Antibody Fv variants against an ABM domain-containing protein

The target is a bacterial ABM domain-containing protein, possibly one domain of a longer chain. The site is a mostly helical surface that mixes charged and hydrophobic side chains.

Target sequence: MQHVLIIHEVEDYQIWKKVFDRATDIRKKAGEISYQVLKYENEPNKIVHFSVWTSITDAKAFFESPELVKIRKEAGVKAPEFIYLEELESGVL

Starting Fv: VH: QVQLVQSGAEVKKPGASVKVSCKAFGYNFTNYDMHWVRQAPGQGLEWVGWIYIRNGVTNYAQKFQGRVTMTRDTSISTAYMELSRLRSDDTAVYYCARADFFTLVMDIWGQGTMVTVSS VL: DIQMTQSPSSVSASVGDRVTIACRASESTLFFLNWYQQRPGKAPQLLIYADTNLQSGVPSRFSGSGSGTDFTLTINSLQPEDFATYYCQQSFISPTTFGGGTKLEIK

Computed backbone of the complex, before any changes:
């Protein structure tokens, strides 16, 4: 399973969340299978998007596209960090 | 130029299926979504679903889930919508519309295909 | 789902009039509100996208305004060819949804 971890600060969570929800179709088209939206315990505007993808290559192409850069600006995203990961193990305890 | 040409009108009995085609001209077919929107006589527009042409990923309105199948054949630049287990309230004009990958704006529409379901 | 409500359902006006058509969304659509024109017996045509942008080839007498949940299509100096039904559409949140339409009749 291939994963993308995105850590970024957002100017306004409610605006970011609206834009994030809009992107559901384009993320699905690009190969996103599932996701979690998380926040830092003590930094409420530091938001994490952790997702499972069919392909890291496709995920990179999607997130690096000029259109996505514009969408992140509209969402009020600051200093985004993109971390591309291969799953080694998962489990339920 | 850029246009979408749909198959001709269809008359079907309840319980049958219909497959409508939409052929694209004048643009790179694989770079866009194809949406399907229907309009019952005298009624407004109702979104049925989309297919992303490049990879065939689909998304259907909940009302049509389980009865609609959207496909494409990129070798002939043609999209298809098949609706099964037809009933009289499926009588409508069915439009295909090209949409932008990111914005979902439907900038080019086909001429429409009338599907009549009557007993 | 975002519900789109158009008002009025129909309007009668004379050539040369200024006409406004309202569209209200149940939630904010941000910058993803579009307008379509459908002439009798024809397919819809894109008129305005992203709230206020005129599609190429659309006459400047058409304009879109509003933001968030409340939007207006304005036709300045109504022409005979503007007799049509007008639809708003939000393309912000899946599923995309249309308003119920506003039929513009020329007196």
């Amino acid at each position: 399973m291939q994963h993308v971890l995105i850590i970024h600060e957002v100017e306004d969570y409610q605006i970011w969340k609206k834009v994030f929800d809009r992107a559901t179709d384009i993320r699905k088209k690009a190969g996103e299978i599932s996701y979690q939206v998380l926040k830092y315990e003590n930094e409420p505007n530091k938001i994490v998007h952790f997702s499972v993808w069919t392909s890291i290559t496709d995920a990179k192409a999607f997130f690096e596209s000029p259109e996505l850069v514009k969408i992140r600006k509209e969402a009020g995203v600051k200093a985004p960090e993109f971390i591309y990961l291969e799953e080694l193990e998962s489990g339920v305890l | 130029q850029v246009q979408l040409v749909q198959s001709g009108a269809e008359v079907k009995k309840p319980g049958a299926s219909v497959k409508v085609s939409c052929k694209a001209f004048g643009y790179n077919f694989t770079n866009y979504d194809m949406h399907w929107v229907r309009q019952a006589p005298g009624q407004g527009l109702e979104w049925v679903g989309w297919i992303y042409i490049r990879n065939g990923v689909t998304n259907y309105a909940q009302k049509f889930q389980g009865r609609v199948t959207m496909t494409r054949d990129t070798s002939i630049s043609t999209a298809y919508m098949e609706l099964s287990r037809l009933r009289s309230d499926d009588t409508a004009v069915y439009y295909c519309a090209r949409a932008d990958f990111f914005t979902l704006v439907m900038d080019i529409w086909g001429q429409g295909t009338m599907v009549t379901v009557s007993s | 789902d975002i519900q789109m409500t158009q008002s009025p359902s129909s309007v009668s006006a004379s050539v040369g009039d200024r006409v406004t058509i309202a569209c209200r969304a149940s939630e904010s659509t941000l910058f993803f509100l579009n307008w379509y024109q459908q002439r009798p017996g024809k397919a819809p045509q894109l008129l305005i996208y992203a709230d206020t942008n005129l599609q190429s080839g659309v006459p400047s007498r058409f304009s879109g305004s509003g933001s968030g949940t409340d939007f207006t299509l304005t036709i300045n100096s109504l022409q005979p060819e503007d007799f049509a039904t007008y639809y708003c559409q939000q393309s912000f949140i899946s599923p995309t949804t249309f308003g119920g339409g506003t039929k513009l009749e020329i007196k």

All structures are computed, and each outcome comes from comparing predicted interfaces, with nothing measured. Binder residues carry H: or L: for the heavy or light chain, target residues have no prefix, and numbering is sequential along each chain. The parent sequence is the best design so far.

In the starting model, H:D33, H:W50, H:Y52, H:N55 and H:F101 surround K29. H:W50, H:N59 and L:S94 hydrogen-bond to D25, while L:F32 and L:F92 lie against R22.

In step 1, H:F101Q/L:E27V makes the predicted interaction much weaker than the parent's. H:F101 in CDR-H3 rests on I26 and K29, whereas L:E27 in CDR-L1 has no lasting target contact. The variant cannot be placed reliably, so loss of the ring's packing is only a likely cause.

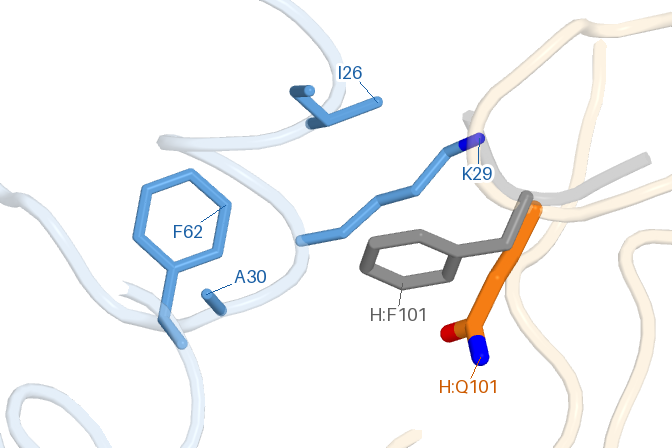
H:F101Q beside I26, K29, A30 and F62, with the old side chain gray, the new one orange and target residues blue. Each close-up shows one of several predicted models, with close polar atoms joined by dashes; the text follows the consensus of the predictions, so the two can differ.

Step 2 is H:D100Y/L:L30Y, and modelled binding moves sharply downward. In the parent, H:D100 in CDR-H3 only grazes K29, as L:L30 in CDR-L1 does K18 and V19. The variant has no dependable pose, and these light contacts do not explain the drop.

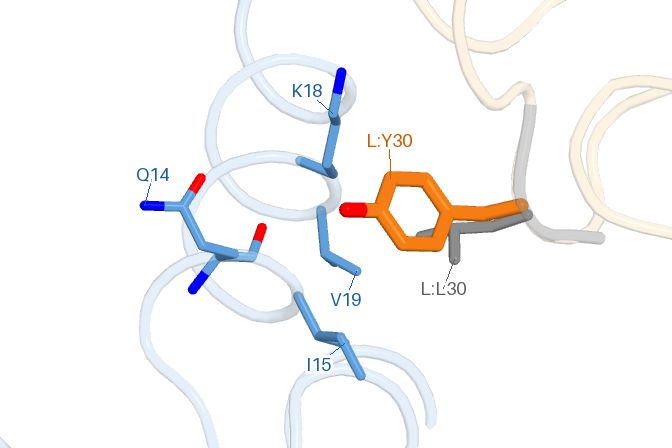
L:L30Y overlaid on the parent's pose, near Q14, I15, K18 and V19.

In step 3, H:N59R/H:F102W is predicted to bind better than the parent. In CDR-H2, arginine turns a hydrogen bond with D25 into a salt bridge and lies along D25 and K28, despite the lysine's like charge. In CDR-H3, tryptophan keeps the backbone hydrogen bond to R22 and extends the packing from I26 and E67 to F62, S65 and I71. Either charge pairing or the larger ring could be responsible. Both mutations enter the parent sequence.

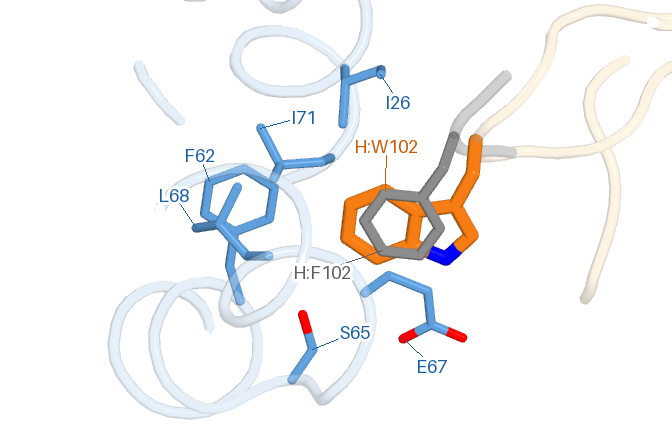
H:F102W with I26, F62, S65, E67, L68 and I71.

Step 4, H:D33Q/H:F101N, appears in the model to impair binding severely. It removes the CDR-H1 charge that pairs with K29, along with the ring covering I26, K29 and A30. No reliable complex emerges, and the two losses cannot be separated.

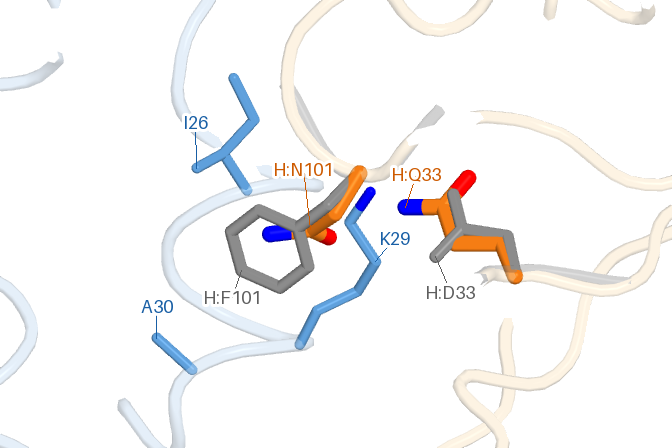
H:D33Q/H:F101N overlaid on the parent's pose, with I26, K29 and A30.

With L:F92N/L:I93F in step 5, the binder is expected to hold the target about as tightly as before. In CDR-L3, L:N92 gives up most of the packing on R22, while position L:93 trades D21 for R22, I26 and I71. H:W50 also loses its hydrogen bond to D25. The new ring may offset the losses, and the parent sequence stays.

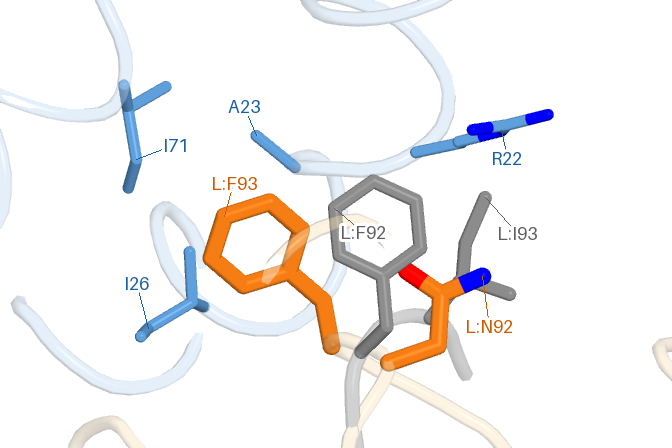
L:F92N/L:I93F with R22, A23, I26 and I71, the parent overlaid on the variant's pose.

In step 6, L:F31G/L:S91T makes the computed interaction stronger. Position L:31 in CDR-L1 has no stable target contact before or after, and L:91 in CDR-L3 only brushes R22 with either side chain. The contacts do not account for the gain. Both mutations are carried forward.

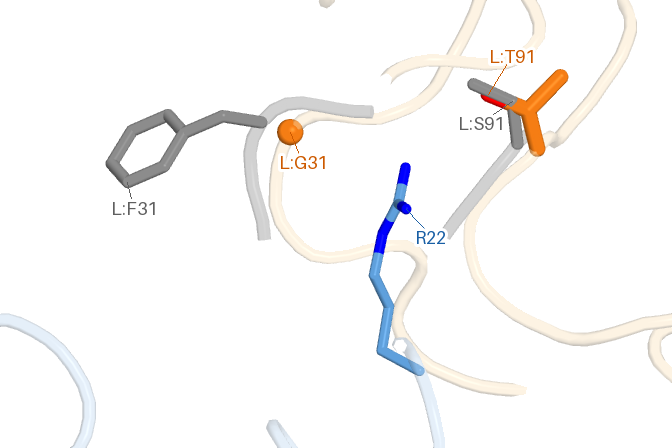
L:F31G/L:S91T, shown with R22.

After H:D33T/H:R59N in step 7, predicted binding moves downward. H:T33 still touches K29 but offers a hydrogen bond in place of the salt bridge. H:N59 hardly reaches D25 or K28, and H:W102 loses its backbone bond to R22. Giving up the charge pairing with K29 and D25 plausibly explains the decline.

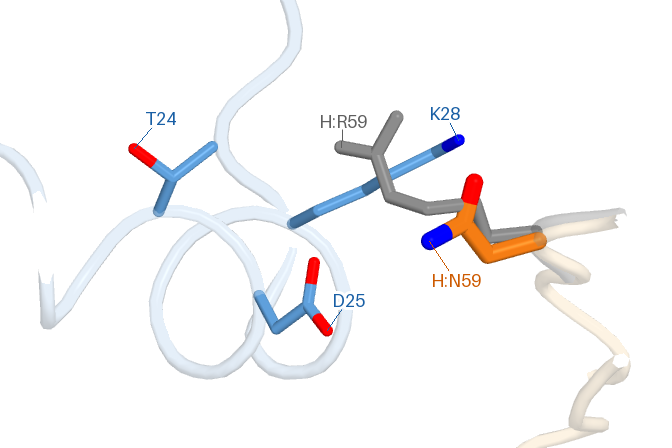
H:R59N with T24, D25 and K28.

In step 8, H:W102F/L:F32Y probably binds about the same as the parent, according to the model. H:F102 keeps I26, E67 and the backbone bond to R22 but leaves F62, S65, L68 and I71. In CDR-L1, L:Y32 lies against R22 as phenylalanine does. Tryptophan's extra reach may therefore matter little, unless the tyrosine compensates. Neither mutation is kept.

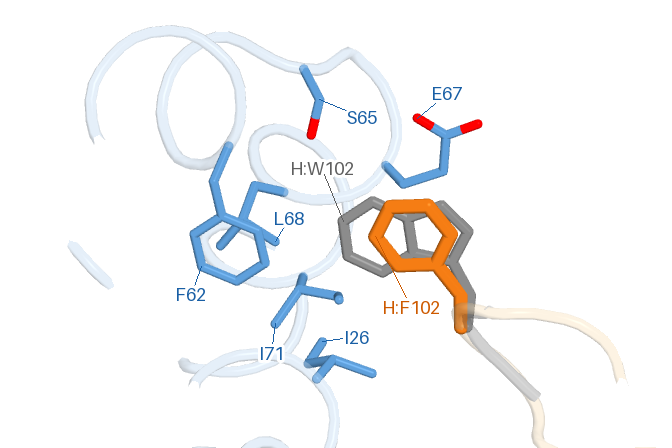
H:W102F with I26, F62, S65, E67, L68 and I71.

Step 9, H:Y52L/L:T91N, appears to impair modelled binding greatly. H:L52 in CDR-H2 still meets K29, but L:N91 loses the faint contact with R22. Nearby, H:N55 no longer bonds to the K29 backbone, and H:W50 and H:R59 come off K28. The tyrosine ring may help seat CDR-H2, though the light-chain mutation could contribute.

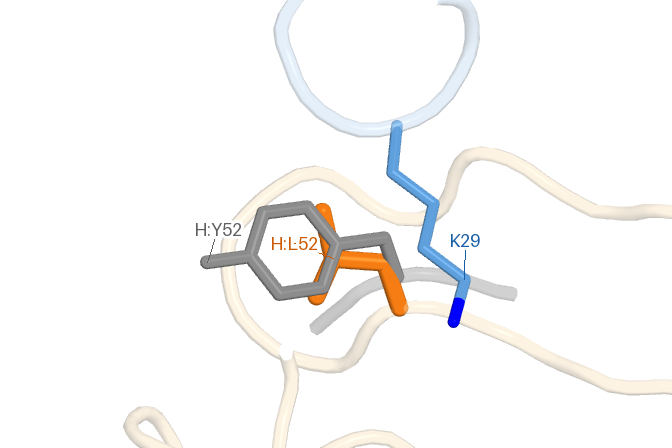
H:Y52L beside K29.

With H:W102N/H:T103Q in step 10, the binder is predicted to bind far less tightly. H:N102 retains the backbone bond to R22 but none of the packing around I26, F62, L68 and I71. Its neighbour H:103 skims R22 either way. A small polar side chain seems a poor match for this largely hydrophobic patch.

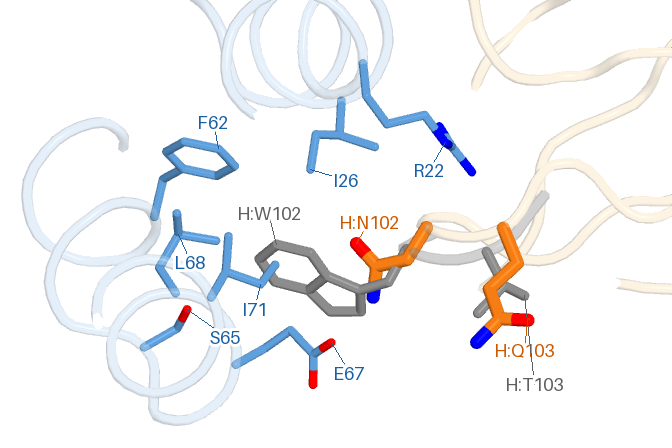
H:W102N/H:T103Q with R22, I26, F62, S65, E67, L68 and I71.

In step 11, H:F101S/L:T91R makes the modelled interaction much weaker. Serine scarcely reaches I26 and K29, losing both the A30 contact and the backbone hydrogen bond to K29. L:R91 makes no steady contact where threonine brushes R22. The missing ring is a likely cause, although a positive charge near R22 may also be unfavourable.

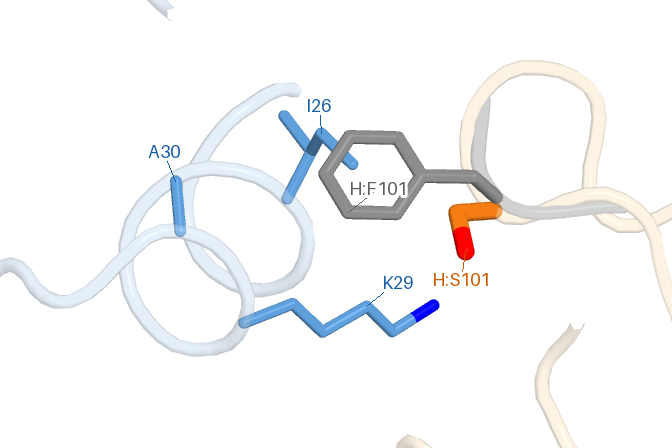
H:F101S with I26, K29 and A30.

Step 12 is H:W50E/H:D100Q, and computed binding falls steeply. H:W50 in CDR-H2 hydrogen-bonds to D25 and spans D25, K28 and K29, while H:D100 is marginal to K29. Glutamate would remove that broad surface and might repel D25, but there is no trustworthy pose to check this against.

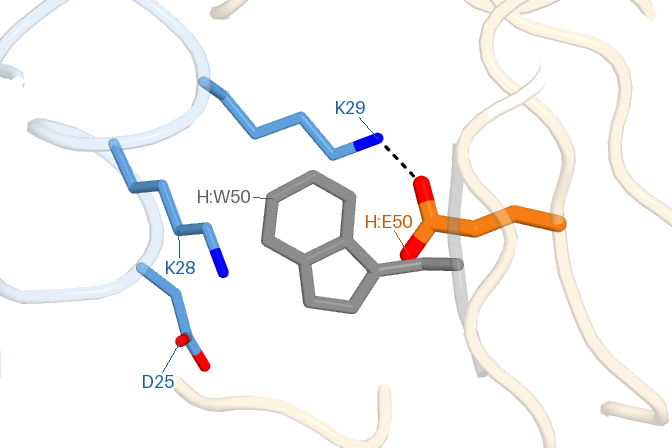
H:W50E with D25, K28 and K29.

In step 13, H:R59Y/H:W102H is expected to bind far worse than the parent. The model finds no convincing placement. Tyrosine cannot replace the salt bridge to D25, and histidine is smaller and more polar than the tryptophan over I26 and its neighbours, so either could be at fault.

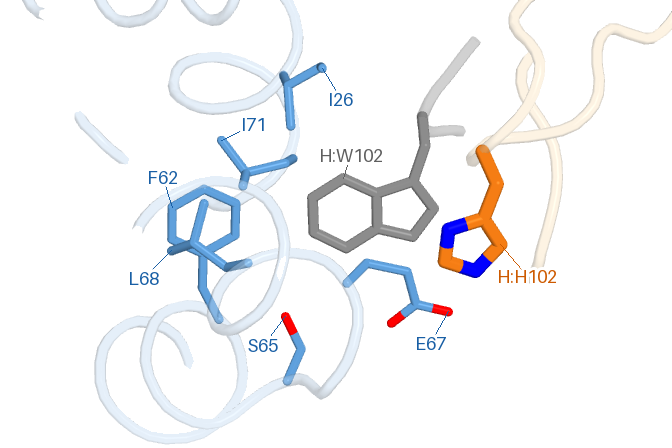
H:W102H overlaid on the parent's pose, with I26, F62, S65, E67, L68 and I71.

Step 14, H:R59M/H:D100Q, appears to impair predicted binding heavily. Methionine preserves the packing on D25 and K28 without the salt bridge, and H:Q100 grazes K29 as aspartate does. The lost charge pair may be only part of the reason. Every variant that replaces H:D100 fares far worse, which hints at a role in shaping CDR-H3.

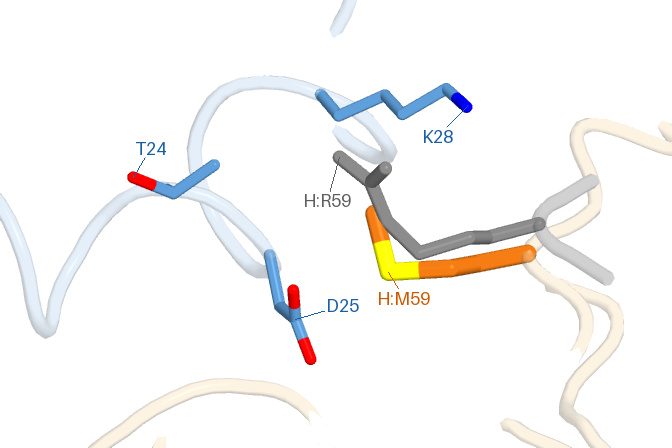
H:R59M with T24, D25 and K28.

With L:F92M/L:T96Y in step 15, the binder appears in the model to bind more tightly. In CDR-L3, methionine maintains the packing on R22, and L:Y96 hydrogen-bonds to D25 where threonine has no steady contact. H:T103 gains a backbone bond to R22, while L:I93 leaves D21. Tyrosine's longer reach to the carboxylate is a plausible reason, though it is not tested alone. Both mutations join the parent sequence.

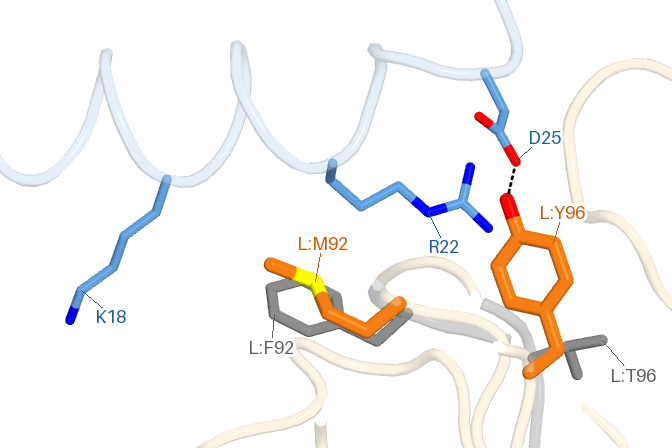
L:F92M/L:T96Y with K18, R22 and D25.

In step 16, H:N55D/H:F101I makes the predicted interaction far weaker. H:D55 in CDR-H2 loses the hydrogen bond to the K29 backbone, perhaps because aspartate lacks asparagine's donor group. H:I101 keeps its own backbone bond to K29 but not the packing on I26, K29 and A30, suggesting that hydrophobicity alone may not replace the ring.

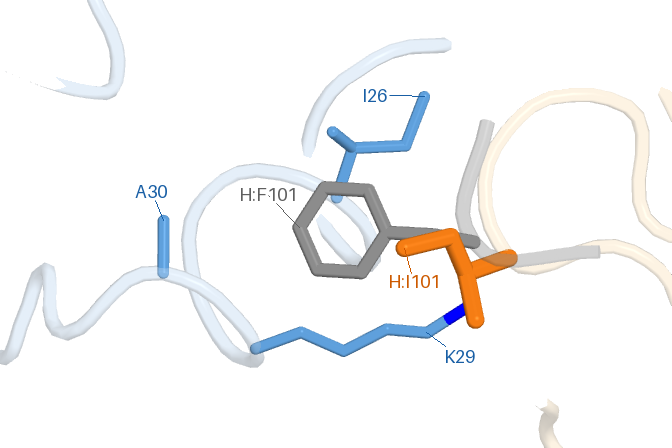
H:F101I with I26, K29 and A30.

The best design overall comes from step 15 and carries H:N59R/H:F102W/L:F31G/L:S91T/L:F92M/L:T96Y. It is predicted to bind far better than the start, with a confidently modelled interface.

Final Fv: VH: QVQLVQSGAEVKKPGASVKVSCKAFGYNFTNYDMHWVRQAPGQGLEWVGWIYIRNGVTRYAQKFQGRVTMTRDTSISTAYMELSRLRSDDTAVYYCARADFWTLVMDIWGQGTMVTVSS VL: DIQMTQSPSSVSASVGDRVTIACRASESTLGFLNWYQQRPGKAPQLLIYADTNLQSGVPSRFSGSGSGTDFTLTINSLQPEDFATYYCQQTMISPYTFGGGTKLEIK

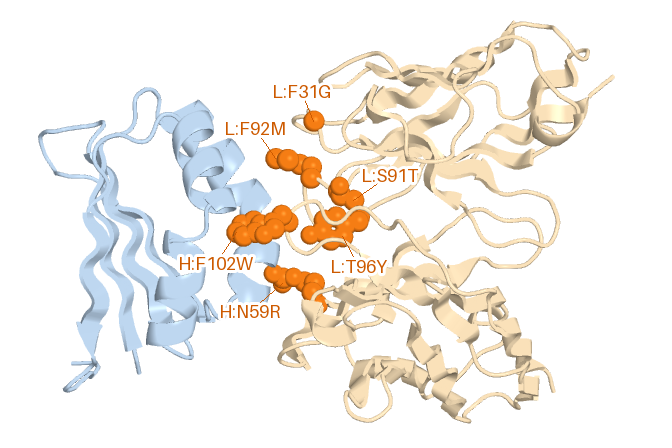
The whole final complex, with the target pale blue, the binder pale orange and side chains that differ from the start as orange spheres.

The predictions favour a binder that encloses K29, pairs with D25 and covers the hydrophobic surface around I26. For K29, that means an acid at H:33, aromatic rings at H:50, H:52 and H:101, and asparagine at H:55. For D25, it means arginine at H:59, with hydrogen bonds from H:W50, L:S94 and L:Y96. H:102 suits a large hydrophobic ring, either tryptophan or phenylalanine, and R22 accepts an aromatic at L:32 and methionine or phenylalanine at L:92. H:D100 and the L:G31/L:T91 pair are also favoured, for reasons the contacts leave unclear.

Because the mutations come in pairs, each single-position preference is an inference. With that limit, the predictions argue against neutralising H:D33 or H:R59, replacing H:D100, putting small or polar side chains at H:101 or H:102, and stripping the aromatic rings from around K29.